A nanobody against the helical surface of bacterial ClpS

One face of ClpS, the ATP-dependent Clp protease adapter protein, posed a problem of mixed chemistry. Its helices carried nonpolar side chains, including methionines and aromatic rings, close beside acidic ones. A nanobody had to cover the former without leaving the latter buried and unpaired. All structures and binding effects described here were computed rather than measured.

Target sequence: MSSCTSCEVKDQTNTAQLPEWGKRYKVILLNDDVTTMDFVVMILLDVFLKSFDDAVELMFQIHYEGMGIAGVYVKEIAEAKQEQVRQLAAAAGFPLRCTLMQE

Starting nanobody: QVQLVESGGGLVQAGDSLTLSCAASGRTSNIKAMGWFRQHPGKEREFVASITWRGGNTYYADSVKGRFTISRDDVKNMVYLQMNSLKPEDTAVYYCAAFEFSRPGRFVPFYAYWGQGTQVTVSS

Folding the sequences together gives this model.
Amino acid sequence: MSSCTSCEVKDQTNTAQLPEWGKRYKVILLNDDVTTMDFVVMILLDVFLKSFDDAVELMFQIHYEGMGIAGVYVKEIAEAKQEQVRQLAAAAGFPLRCTLMQE
Amino acid sequence: QVQLVESGGGLVQAGDSLTLSCAASGRTSNIKAMGWFRQHPGKEREFVASITWRGGNTYYADSVKGRFTISRDDVKNMVYLQMNSLKPEDTAVYYCAAFEFSRPGRFVPFYAYWGQGTQVTVSS
């Protein structure tokens, strides 16, 4: 039986074919007109463990482009990060939005 | 502890080009971005363009995209705004800004420094 082995290998490496525990999600921060720049930097440092310089750069991207990818994680971790951002933003009184998108 | 000095403003005709310069001096090591803002008579300052220092990423207001270009010389701590195809609605006082972020402890102090402004007037 002749099979397209290279086709099957490509199919097996497609993220859409991964088991649920292997699928990854982008954690996205959205810009708004209320949340302060220093708060966004602190979120990127404390929740997403970015280096200081990377956090500042990503904060500027979010501010000027409207969104930025804060990290990519398996579903349970991505959901935990999303919830952590929600709780911290609510405690600080900011409307910062955090969404998930399958990679 | 950062001083900003703008130069290059003036009176030009619609369609002309003009280059603004901003020199930063003092304790500049924690400056993470610099940019240009402008203020039309009777209005609030509005964003024009910015450039980040580490990544060199540039951002523009929609009203100036394709006409203005921000650039930098990080050895001289200079930022430039090349303004092409100028229009009467570009008439404003242009301010250089510098944004400082540091992390001396757990918190992230943020400071914005502003120049004194330079007048740009575009006549019809």

Residues were numbered sequentially along each chain, with no antibody numbering scheme. Substitutions always refer to the binder, and the starting nanobody served as the first running best.

1. After G55N/Y59I, the binder was predicted to hold the target far more loosely. In CDR2, Gly55 had made a backbone hydrogen bond to target Glu57, while Tyr59 had lain against target Phe60, Gln61, Tyr64 and Glu65. Isoleucine offered no comparable flat surface, but without a reliable pose neither substitution could be singled out.

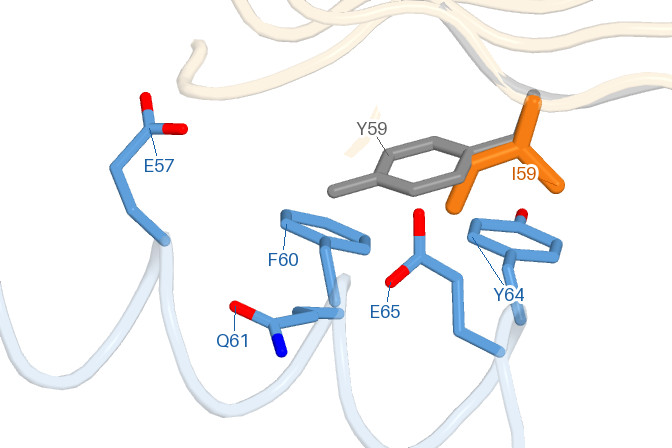
Y59I overlaid on the earlier pose near target Phe60, Gln61, Tyr64 and Glu65, with the old side chain gray, the new one orange and target residues blue. Throughout, dashed lines are the polar contacts of just the one model drawn; the text counts only contacts that most of the models share.

2. With G55A/Y59K, the modelled hold was much less firm. Lysine might have paired with target Glu65, but it was a flexible, charged replacement for a broad ring. Alanine also restricted the backbone at position 55. The complex could not be placed with confidence.

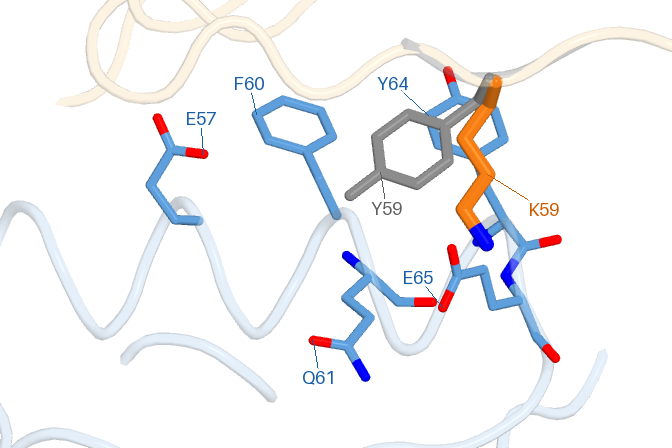
Y59K superimposed on the earlier pose beside target Gln61, Tyr64 and Glu65.

3. Grafting Y59K/F99Y onto the running best greatly loosened its predicted grip. Phe99, in CDR3, had only grazed target Phe60. No dependable pose emerged, but Gly55 was intact this time, so suspicion fell on the recurring loss of Tyr59.

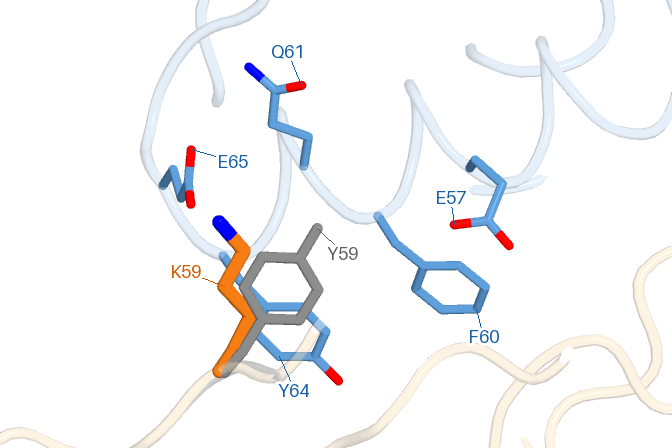
Y59K placed on the earlier pose near target Phe60, Tyr64 and Glu65.

4. The S50K/Y59K variant was computed to bind far less tightly. Both original CDR2 residues had touched target Tyr64, and two long, charged chains probably suited that ring poorly. The binding geometry was again uncertain.

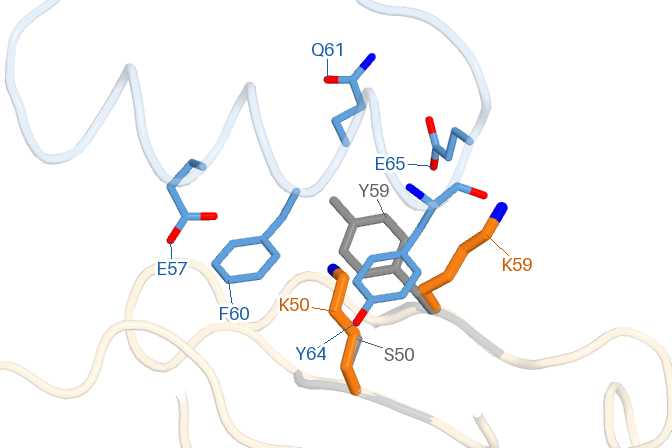
S50K and Y59K overlaid on the earlier pose around target Phe60, Tyr64 and Glu65.

5. After A33V/R103Y, the predicted hold was looser. Ala33 in CDR1 had rested on target Phe60, while Arg103 in CDR3 had lain along target Leu45 and Phe52 and formed a salt bridge with Asp46. Tyrosine could not supply that charge, and valine may have crowded Phe60, though no trustworthy pose was available to test either idea.

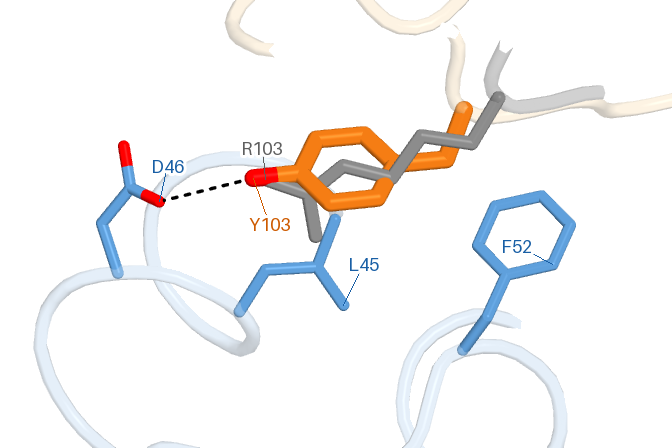
R103Y beside target Leu45, Asp46 and Phe52.

6. With R54S, the binder was predicted to hold the target more firmly, and this candidate became the running best. In CDR2, serine gave up arginine's salt bridge to target Asp54, kept the contact with Asp53 and the backbone hydrogen bond to Glu57, and added packing against Glu57. An exposed ion pair may have been worth less than the cost of ordering a long side chain.

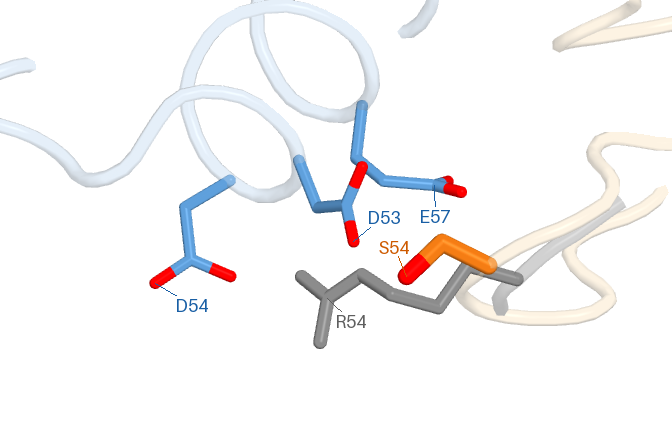
R54S near target Asp53, Asp54 and Glu57.

7. Grafting G55Y/F101I onto the running best improved its computed grip, and both were carried forward. Tyr55 kept the backbone bond to target Glu57, packed against Asp53, Asp54 and Glu57, and hydrogen-bonded to Asp54. In CDR3, Ile101 retained target Val56 and Phe60 and reached Phe52, but relinquished Met37, Val41 and Met59. Binder Ser54 gained a hydrogen bond to target Asp53 as binder Lys32 lost its salt bridge there, and binder Val108 exchanged target Phe52 for Asp38. The benefit could not be divided between the substitutions.

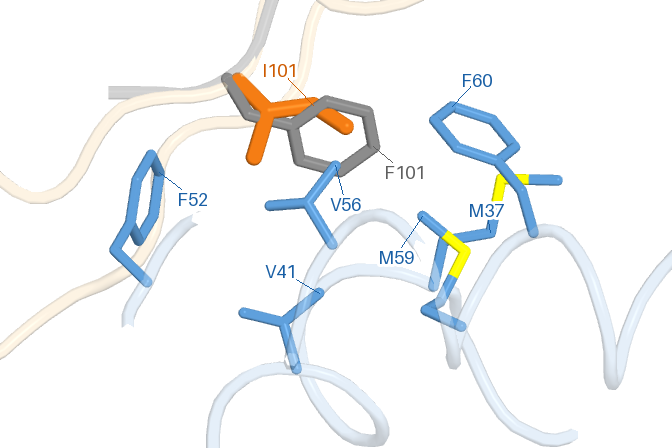
F101I among target Met37, Val41, Phe52, Val56, Met59 and Phe60.

8. The S54H/F110I variant was predicted to bind more tightly and became the running best. His54 preserved serine's contacts, including the hydrogen bonds to target Asp53 and Glu57. In CDR3, Ile110 kept phenylalanine's contact with target Met37 and added Asp38, while binder Tyr55 stopped packing on target Asp54. Either new side chain may have fitted more closely.

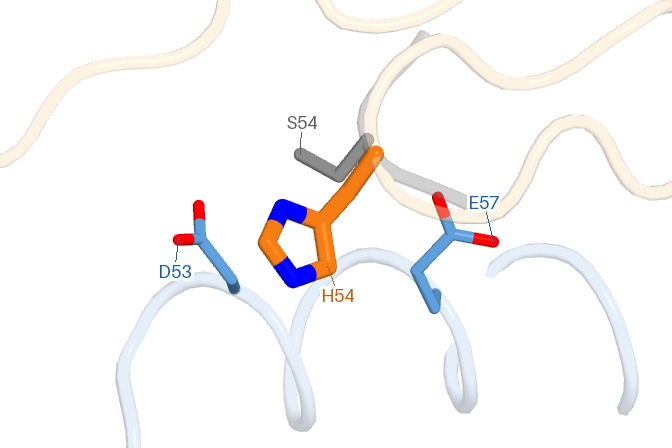
S54H next to target Asp53 and Glu57.

9. After T52N/I101Y, the modelled hold was far looser. Thr52 in CDR2 had hydrogen-bonded to target Glu57 and packed on both it and Phe60, a dual role less suited to asparagine, which lacks the methyl group. Tyr101 may have brought an unwelcome hydroxyl to the nonpolar patch around target Val56. With no reliable pose, both explanations remained tentative.

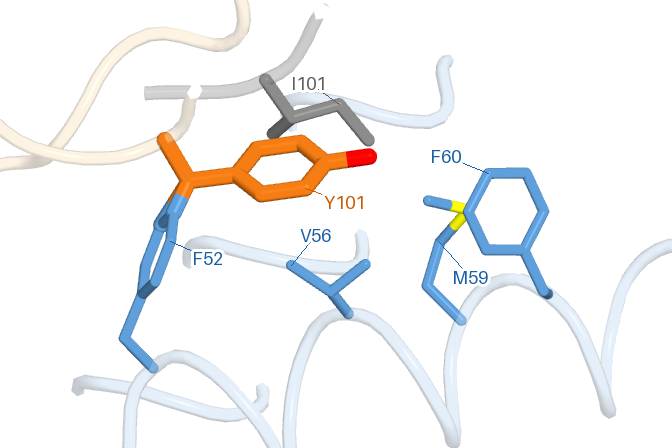
I101Y near target Phe52, Val56, Met59 and Phe60.

10. With F99Y/I110L, the binder was predicted to hold about as firmly, and the running best was retained. Tyr99 stayed on target Phe60 and added Met37, while Leu110 kept Met37 but lost Asp38. These conservative changes were either individually minor or offset one another.

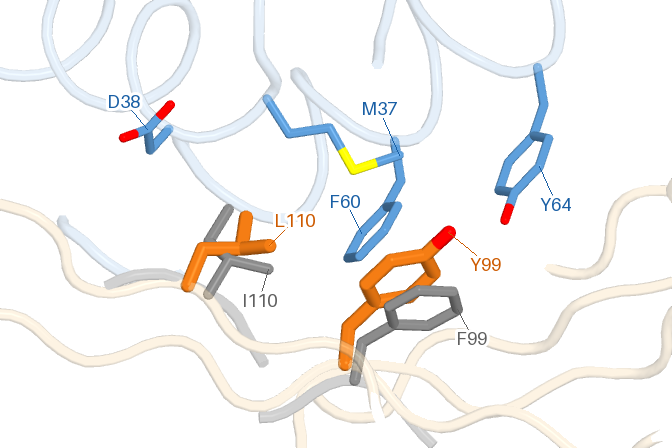
F99Y and I110L near target Met37, Asp38, Phe60 and Tyr64.

11. Grafting Y59L onto the running best sharply loosened its predicted grip. Leucine kept target Gln61 and Glu65 and touched Phe60, but lost Tyr64. Binder Ser50 also left Tyr64, and binder Thr52 left target Phe60. New contacts elsewhere, including framework Phe37 against target Tyr64, did not compensate. This single substitution suggested that hydrophobicity alone was insufficient at position 59.

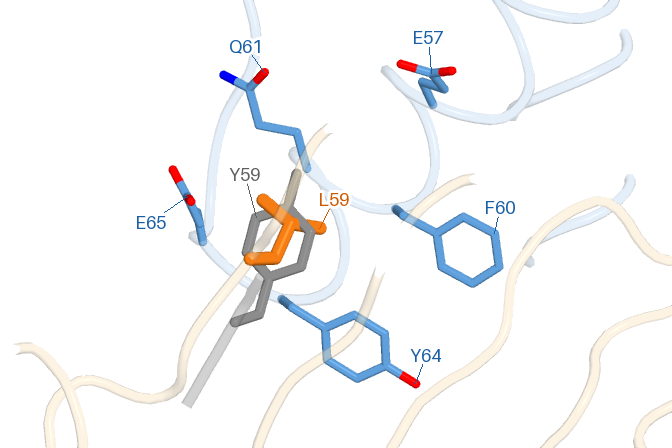
Y59L beside target Phe60, Gln61, Tyr64 and Glu65.

12. The H54R/I110F variant was computed to bind far less tightly. Arg54 replaced histidine's hydrogen bond to target Asp53 with a salt bridge, and Phe110 kept target Met37 but lost Asp38. These modest contact changes hardly explained so large a decline, though it agreed with the earlier benefit of removing Arg54.

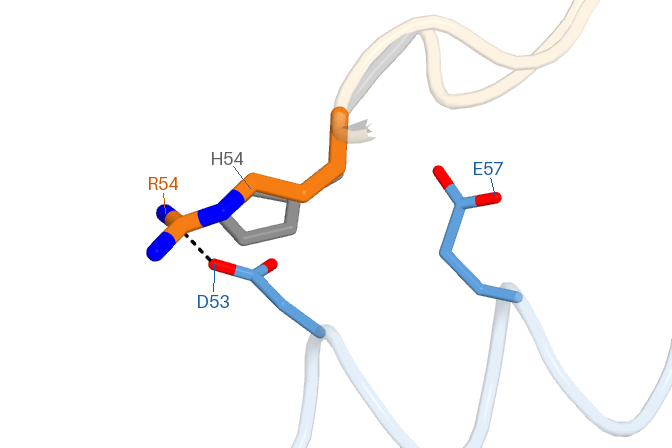
H54R near target Asp53 and Glu57.

13. After Y59N, the predicted hold was much looser. Asparagine still touched target Tyr64 and Glu65 but lost Gln61, and binder Ser50 again parted from Tyr64. A small amide apparently could not span the surface that tyrosine had covered.

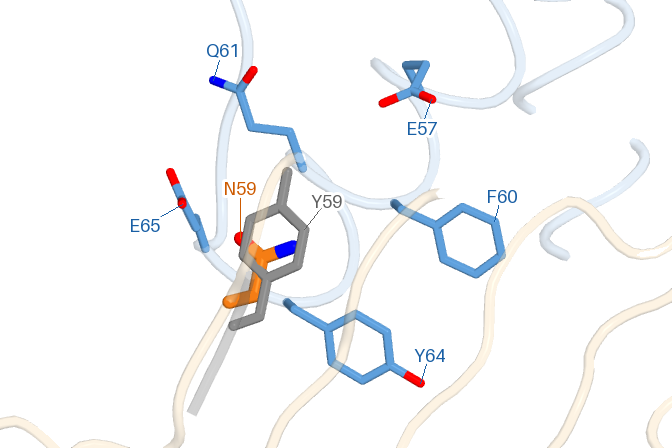
Y59N beside target Gln61, Tyr64 and Glu65.

14. With K32F/H54R, the modelled hold was far less firm, and no convincing pose was found. Lys32 in CDR1 had packed on target Val56, and phenylalanine removed a positive charge near the acidic cluster. The return of Arg54 in place of the hydrogen-bonding histidine could equally have been responsible.

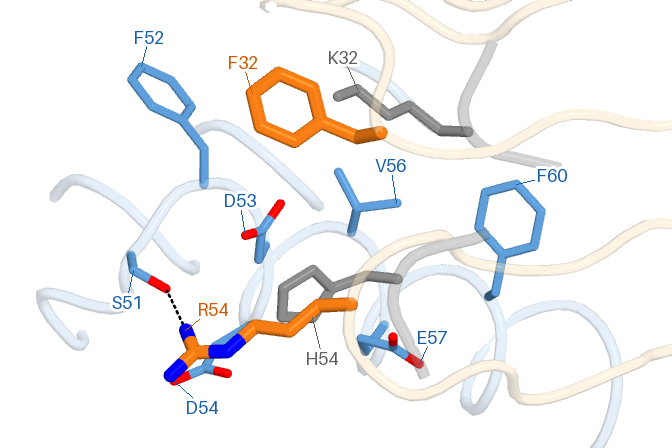
K32F and H54R around target Phe52, Asp53, Asp54, Val56 and Glu57.

15. Grafting Y59F/I101F onto the running best greatly loosened its predicted grip. Phe59 kept tyrosine's partners and added target Phe60, while Phe101 kept isoleucine's and added target Val41 and Met59. Binder Lys32 even regained its salt bridge to target Asp53. These gains did not explain the result; the missing hydroxyl at 59 or the extra bulk at 101 may have mattered more.

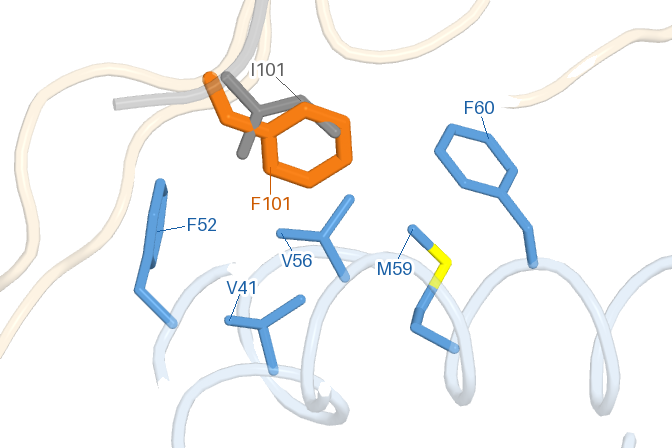
I101F among target Val41, Phe52, Val56, Met59 and Phe60.

16. The K32Y/V108I variant was predicted to bind far less tightly. Tyr32 kept target Val56 and added Phe52, while Ile108 in CDR3 kept target Val41 but traded Met42 for Phe52. Binder His54 lost its packing on target Asp53 and Glu57 and its backbone bond to Glu57, suggesting that the added bulk had displaced CDR2.

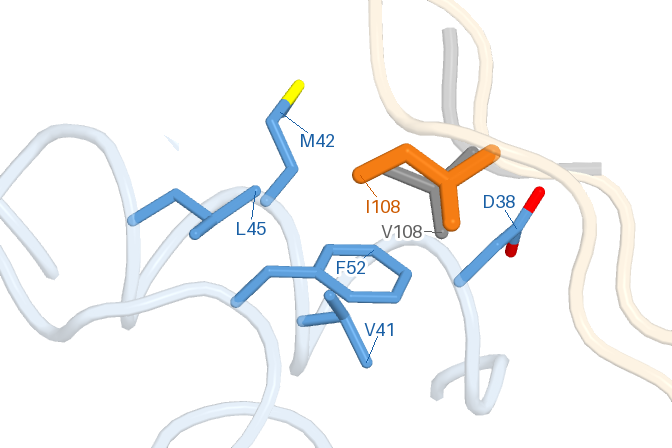
V108I near target Asp38, Val41, Met42, Leu45 and Phe52.

The best design overall was candidate 8, which differed from the start by R54H/G55Y/F101I/F110I. It was predicted to bind far more tightly than the starting nanobody, with a confidently modelled interface.

Final nanobody: QVQLVESGGGLVQAGDSLTLSCAASGRTSNIKAMGWFRQHPGKEREFVASITWHYGNTYYADSVKGRFTISRDDVKNMVYLQMNSLKPEDTAVYYCAAFEISRPGRFVPIYAYWGQGTQVTVSS

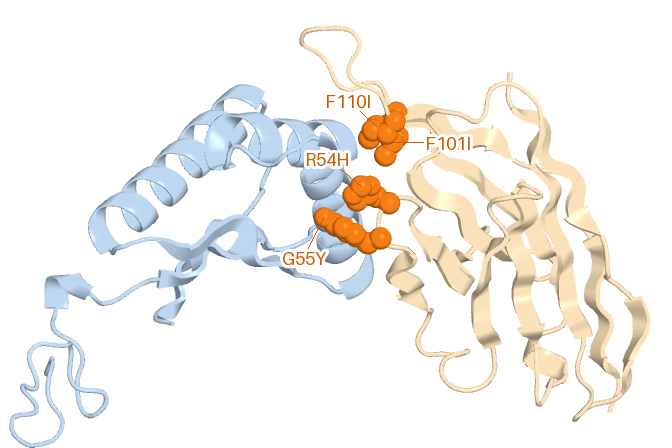
The final complex, with ClpS pale blue, the nanobody pale orange and side chains differing from the start as orange spheres.

The predictions favored neutral hydrogen-bonding groups opposite the target's Asp53, Asp54 and Glu57, supplied by binder Thr52, His54, Tyr55 and Asn57. They most clearly favored tyrosine at binder position 59, against target Gln61, Tyr64 and Glu65, where leucine and asparagine each caused a large predicted loss. Branched aliphatic residues at binder positions 101, 108 and 110 covered the nonpolar surface from target Met37 to Phe60, and binder Arg103 paired with target Asp46, although these preferences rested on paired substitutions. The changes to avoid were replacing Tyr59, restoring arginine at 54 and, less certainly, placing aromatic rings at 32 or 101. Neither an extra salt bridge nor broader contact reliably improved predicted binding.